Student: The target is the transcription regulator TrmB N-terminal domain-containing protein from Haladaptatus.

Target sequence: METMATVCGVHKAAFRVYLTVLDHPHSTRAEIAERLDRDQSTIGKQLQPLYDQDLVTRYPRTVTSSGVKYLHVAQPLAETTEWLQQKLDRWTDSVLAQLTQLHVT

Starting minibinder: SKKDREKVFKQLLKWAEEIIREDRKDKKDTAVNELFLYIVLSPILRIFKKDKSFDKEEVESALKKIAKQAKNPRMKEIIKIFKKKIKN

Folding the sequences together gives this model.
């Protein structure tokens, strides 16, 4: 059985991260991990598909201790909603096309 | 065909029910579940906008039935939005 995550190519756990960044923009990876009560390596893995789909972007900020931290910003919810709707619409059209082809054969 | 669109409609409703059940079991993903419910219901409007022969009251009744399964008031409101859009 196909799941919603399979249709859109992004798993539920990654969307949890997306919504956290949406609610708390300009968060570091450490701050995201703290809010979700997860380790940073897990958050890093879940951020990767969000970067790949442009659902989350990051940018550097120089900190006083001469290090660099990456801050995260999420794509606005309305645009993400439209992206998801388009993915599901594509799935629906594909299924309808497959069913029509079966009826012909 | 109408039979094919009905199969897709029933699959979308099945996914909506699964999302509602998961939300009732575990509240840690409530915001994601709300988003997914909104997305899963969206194609119903497009399908039935294209096929005016499909029974509008049957669709509204099915949405009312799944709304009763949700304990989350935001999920009930999401379903109400789609019921209103089908009426129009």
């Amino acid at each position: 059985m196909e799941t919603m995550a399979t249709v859109c190519g992004v798993h539920k756990a990654a969307f949890r991260v997306y919504l956290t960044v949406l609610d708390h923009p300009h968060s570091t990876r450490a701050e995201i991990a703290e809010r979700l009560d997860r380790d940073q390596s897990t958050i890093g893995k879940q951020l990767q598909p969000l970067y790949d789909q442009d659902l989350v972007t990051r940018y550097p900020r120089t900190v006083t201790s001469s290090g660099v931290k990456y801050l995260h910003v999420a794509q606005p919810l309305a645009e993400t909603t439209e992206w998801l709707q388009q993915k599901l619409d594509r799935w629906t059209d594909s299924v309808l096309a497959q069913l029509t082809q079966l009826h012909v054969t | 065909s109408k039979k094919d669109r009905e199969k897709v409609f029933k699959q979308l409703l099945k996914w909506a029910e699964e999302i509602i059940r998961e939300d009732r079991k575990d509240k840690k993903d409530t915001a994601v579940n709300e988003l997914f419910l909104y997305i899963v219901l969206s194609p119903i409007l497009r399908i039935f906008k294209k096929d005016k022969s499909f029974d509008k009251e049957e669709v509204e009744s099915a949405l009312k039935k799944i709304a009763k399964q949700a304990k989350n008031p935001r999920m009930k409101e999401i379903i109400k939005i789609f019921k209103k859009k089908i009426k129009n």

Tutor: All the structures and binding outcomes here are computed, not measured.

Student: Binder Val40, in helix 2, only grazes target Met4 and Leu88. What does Val40Tyr do?

Tutor: Predicted binding is about the same. The ring settles against target Thr3 and Met4, apparently to little benefit, so the starting design remains the current lead.

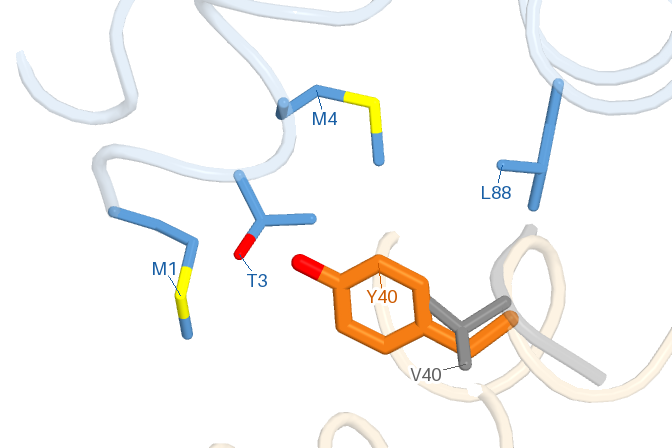
Val40Tyr near target Thr3, Met4 and Leu88, with the old side chain gray, the new one orange and target residues blue. In every panel, a dashed line is a polar contact in that particular model; only those that persist from model to model count as bonds in the text.

Student: And Glu18Leu? That helix 1 glutamate has no lasting contact with the target.

Tutor: It makes no real difference in the prediction. Leucine finds no steady partner either, and valine and glutamate stay at binder positions 40 and 18.

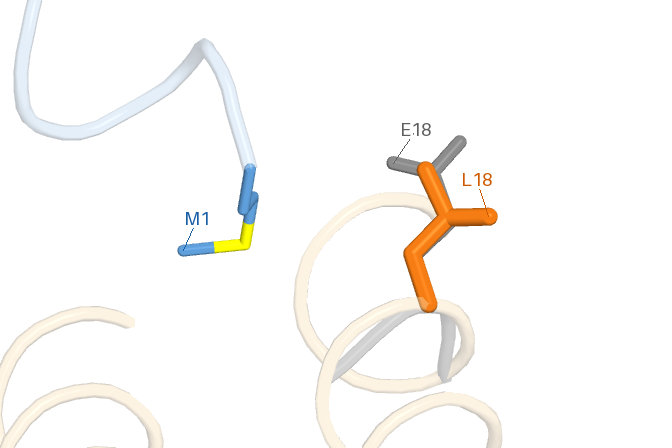
Glu18Leu with target Met1.

Student: Binder Leu35, in helix 2, rests on target Leu84. How does Leu35Val fare?

Tutor: It comes out level in the prediction, so leucine stays. Valine touches target Phe15 instead, while elsewhere the binder gains contact with target Met4 and loses Leu19. These changes may cancel.

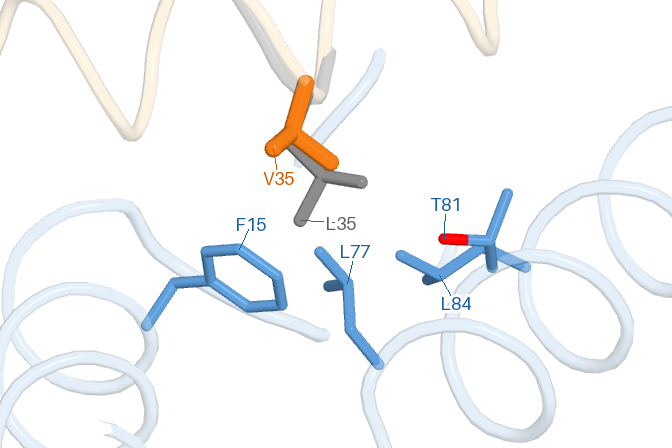
Leu35Val with target Phe15 and Leu84.

Student: What about Lys7Ile, where the helix 1 lysine just brushes target Leu99?

Tutor: That substitution is expected to help, and the mutant becomes the current lead. Isoleucine sits against target Leu99. A branched hydrocarbon probably covers that leucine better than a flexible, charged side chain does.

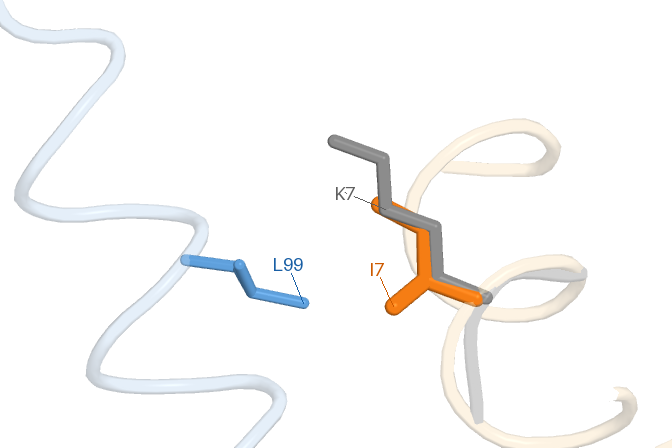
Lys7Ile with target Leu99.

Student: Binder Ile39, in helix 2, lies against target Thr81, Leu84, Gln85 and Leu88. What happens with Ile39Thr?

Tutor: The mutant is predicted to bind more weakly than the current lead and is dropped. Threonine keeps the target leucines and touches Met4, but loses Thr81 and Gln85. It is likely too small and polar for this largely hydrophobic patch.

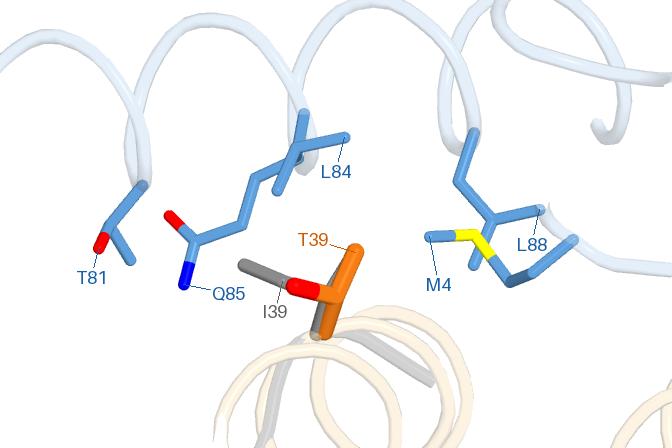
Ile39Thr with target Met4, Thr81, Leu84, Gln85 and Leu88.

Student: And Val32Ile? That helix 2 valine nestles among target Lys12, Phe15, Arg16 and Leu19.

Tutor: It comes out behind in the prediction, so valine stays. Isoleucine has the same partners, but binder Phe36 loses target Lys12. The extra carbon may crowd a snug site and disturb its neighbor.

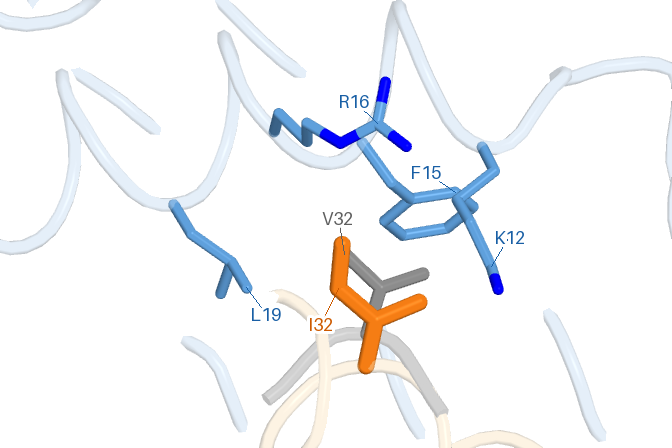
Val32Ile with target Lys12, Phe15, Arg16 and Leu19.

Student: Binder Phe36 itself, a turn along, contacts target Met4, Lys12 and Phe15. What does Phe36Thr do?

Tutor: It is expected to hurt badly and is discarded. Threonine touches target Met1 and Met4 but loses Lys12 and Phe15, and binder Leu35 comes away from target Leu84. Binder Asp29 gains contacts with target Lys12 and Arg16, but these seem a poor replacement for the space the ring fills.

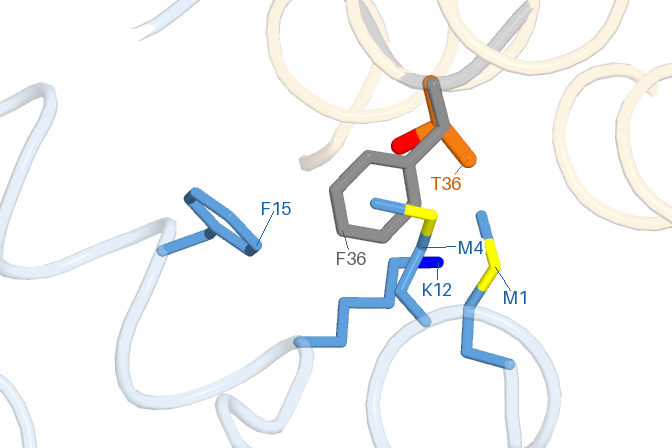
Phe36Thr with target Met1, Met4, Lys12 and Phe15.

Student: How about Pro43Lys? The proline sits in helix 2, against target Leu88.

Tutor: This mutant is predicted to bind more tightly and takes over as the current lead. Lysine keeps target Leu88, adds packing and a hydrogen bond with Thr92, and forms a salt bridge with Asp89. Those gains seem to outweigh some packing lost elsewhere. Removing a proline may also steady the helix.

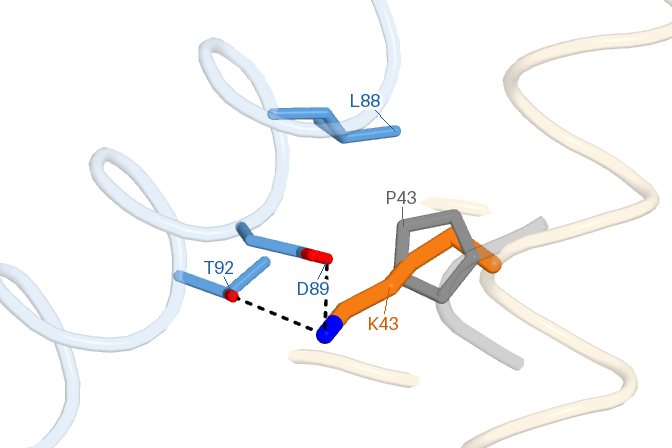
Pro43Lys with target Leu88, Asp89 and Thr92.

Student: Binder Ala31, in helix 2, hardly reaches target Leu19. What comes of Ala31Glu?

Tutor: The prediction scarcely moves, and alanine stays. Glutamate lands near the like charge of target Asp23, but water may screen the repulsion.

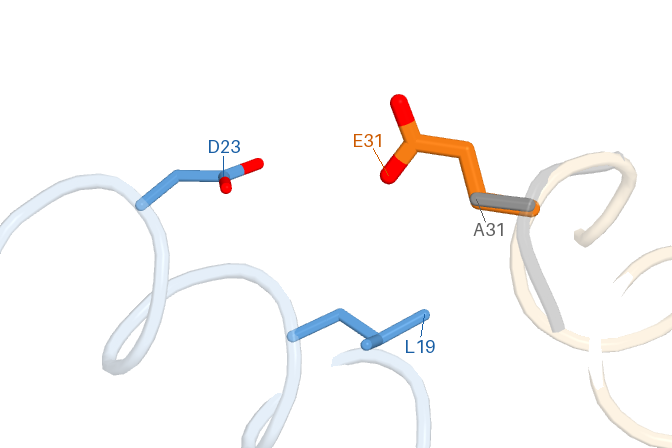
Ala31Glu with target Leu19 and Asp23.

Student: Binder Arg46, in helix 2, forms a salt bridge with target Asp89. What about Arg46Gln?

Tutor: Predicted binding holds about steady, and arginine stays. Glutamine only skims target Asp89. Perhaps the bridge is dispensable because binder Lys43 pairs with the same aspartate.

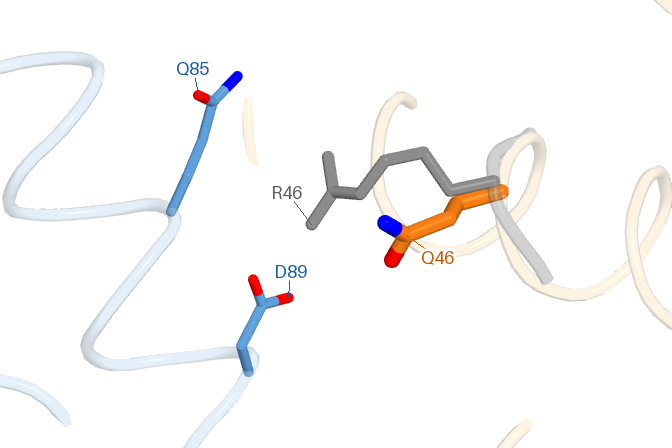
Arg46Gln with target Gln85 and Asp89.

Student: And Tyr38His, where the helix 2 tyrosine leans on target Thr81?

Tutor: It comes out even in the prediction, leaving the current lead unchanged. Histidine holds no steady target contact, which suggests that the tyrosine contributes little.

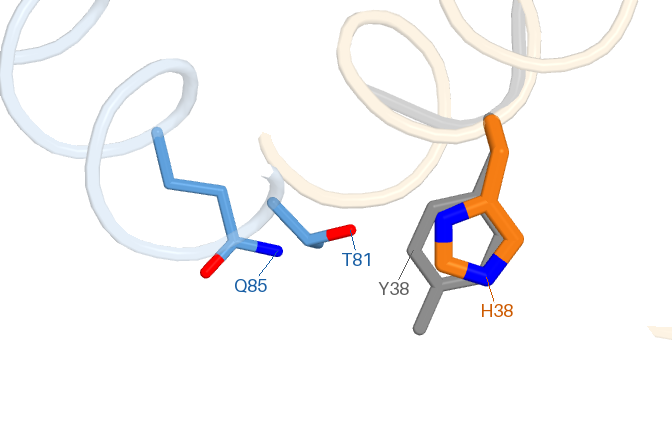
Tyr38His with target Thr81 and Gln85.

Student: Binder Lys43 touches target Leu88, hydrogen-bonds to Thr92 and pairs with Asp89. What does Lys43Met do?

Tutor: It is expected to hurt, so lysine stays. Methionine lies against target Leu88 and Asp89, but the salt bridge and the Thr92 contacts disappear. Since lysine outperforms both proline and methionine, its charged tip probably matters, beyond any benefit of removing proline.

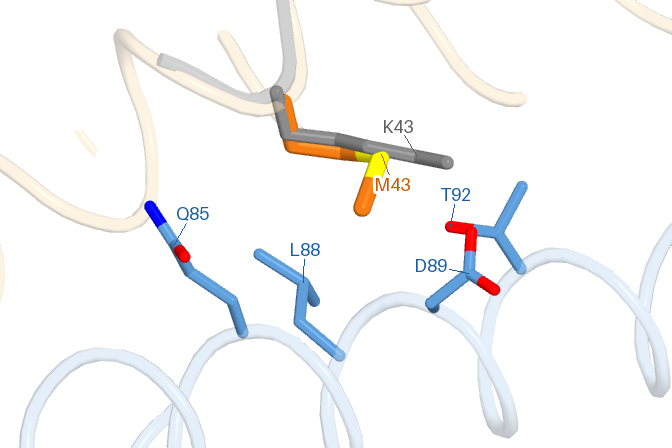
Lys43Met with target Leu88, Asp89 and Thr92.

Student: Binder Glu22, in helix 1, has a salt bridge to target Lys12. How does Glu22Asp compare?

Tutor: It is predicted to bind about as tightly, and glutamate stays. The shorter aspartate still makes the bridge, so either length seems to serve.

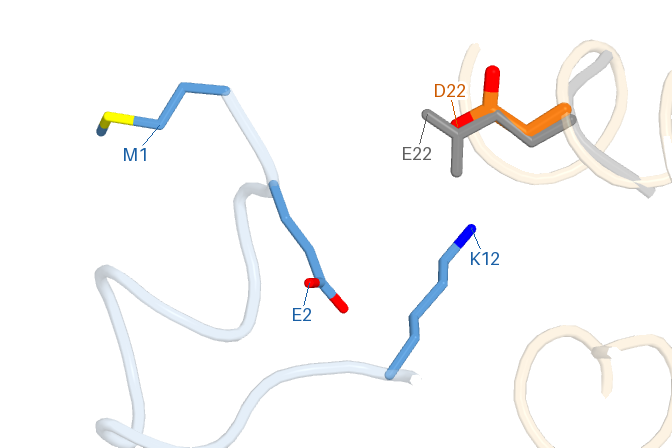
Glu22Asp with target Lys12.

Student: What about Arg5Lys? In the current lead, that helix 1 arginine barely meets target Leu96.

Tutor: The predicted effect is negligible, so arginine stays. Lysine has the same charge and the same glancing contact.

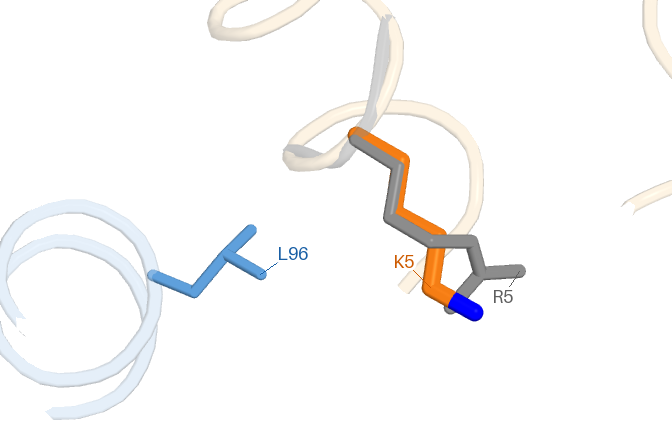
Arg5Lys with target Leu96.

Student: Binder Trp15, in helix 1, contacts target Thr3, Val7 and Trp91. What happens with Trp15Met?

Tutor: The mutant comes out ahead in the prediction and becomes the current lead. Methionine gives up target Val7, keeps Thr3 and Trp91, and adds Glu2, Met4 and Leu88. Binder Leu12 also gains target Thr92 and binder Val40 gains target Met4, though binder Tyr38 loses target Thr81. A flexible chain may fit here better than a rigid double ring, letting its neighbors close in.

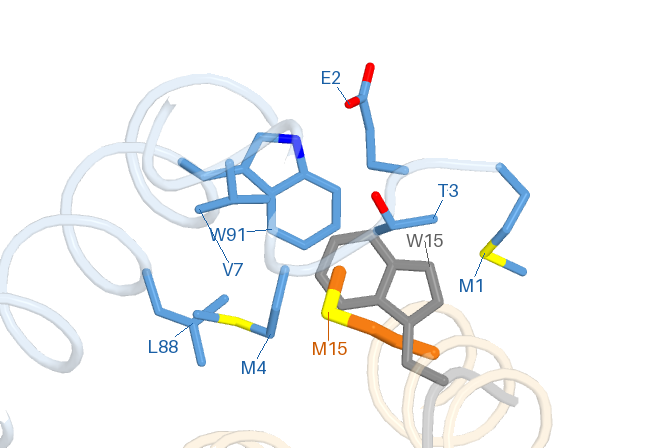
Trp15Met with target Glu2, Thr3, Met4, Val7, Leu88 and Trp91.

Student: Next door, binder Lys14 rests against target Met1. And Lys14Met?

Tutor: Predicted binding is essentially unchanged, so lysine stays. Methionine makes the same contact, which the hydrocarbon stretch of lysine presumably supplies well enough.

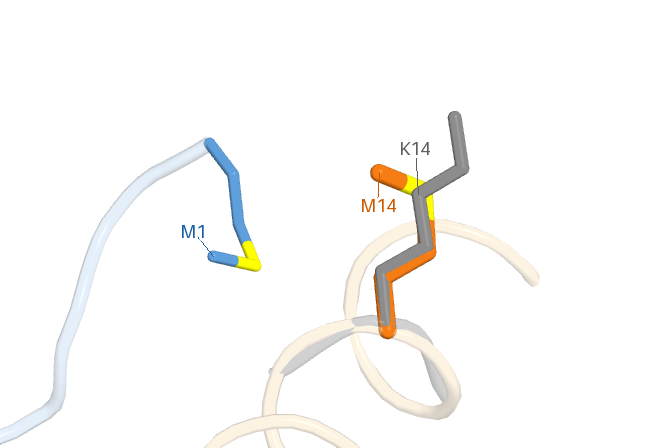
Lys14Met with target Met1.

Student: Binder Lys28, in a loop, touches target Arg16 and lies near the positive charges of both Arg16 and Arg38. What does Lys28Gln do?

Tutor: It ties with the current lead in the prediction and is not kept. Glutamine removes the like charge and hydrogen-bonds to both target arginines, so the contacts don't explain the lack of gain.

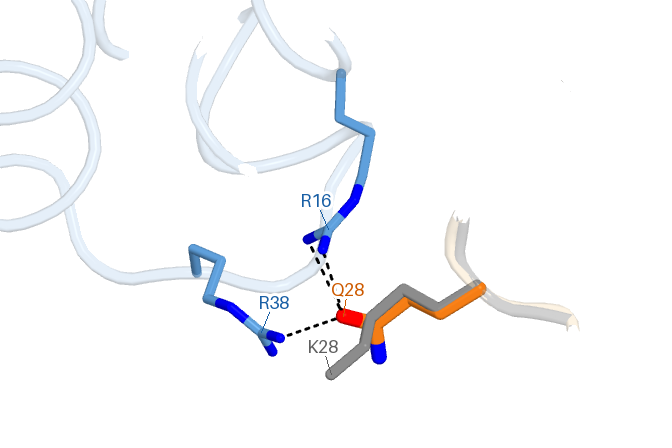
Lys28Gln with target Arg16 and Arg38.

Student: And Lys28Leu, replacing the same lysine beside those arginines?

Tutor: It is expected to neither help nor hurt, and lysine stays. Leucine simply rests on target Arg16. Charged, polar and hydrophobic residues all fare alike, suggesting that this loop position matters little.

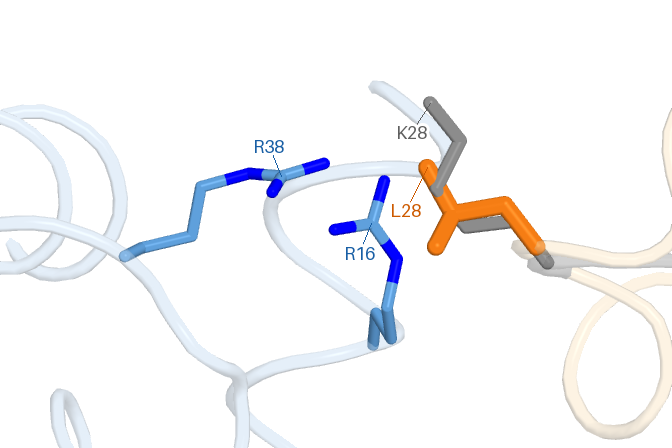
Lys28Leu with target Arg16 and Arg38.

Student: Which design is best overall?

Tutor: The one carrying Lys7Ile/Trp15Met/Pro43Lys. It is predicted to bind far more tightly than the starting design, and its interface is modelled with confidence.

Final sequence: SKKDREIVFKQLLKMAEEIIREDRKDKKDTAVNELFLYIVLSKILRIFKKDKSFDKEEVESALKKIAKQAKNPRMKEIIKIFKKKIKN

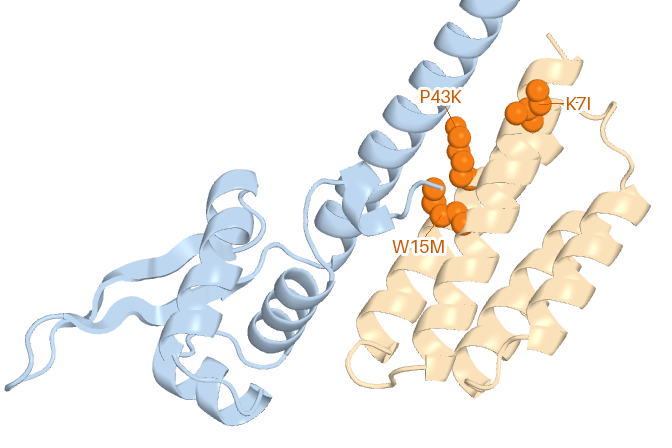
The final complex, with the target pale blue, the binder pale orange and side chains that differ from the start as orange spheres.

Student: So what does this target want from a binder?

Tutor: The predictions favor well-fitted hydrophobic side chains along both binder helices. Helix 2 offers a compact valine at 32 and an aromatic ring at 36, both against target Lys12 and Phe15, and isoleucine at 39 against target Leu84 and Leu88. Helix 1 does best with isoleucine at 7, on target Leu99, and flexible methionine at 15, among target Met4, Leu88 and Trp91. Binder position 43 favors lysine, which combines packing on target Leu88 with a salt bridge to Asp89.

Avoid small polar residues like threonine at binder positions 36 and 39, extra bulk at 32, and loss of the charge at 43. The substitutions tried at binder positions 5, 14, 18, 22, 28, 31, 35, 38, 40 and 46 leave predicted binding about the same, even when they add a contact or remove a like charge.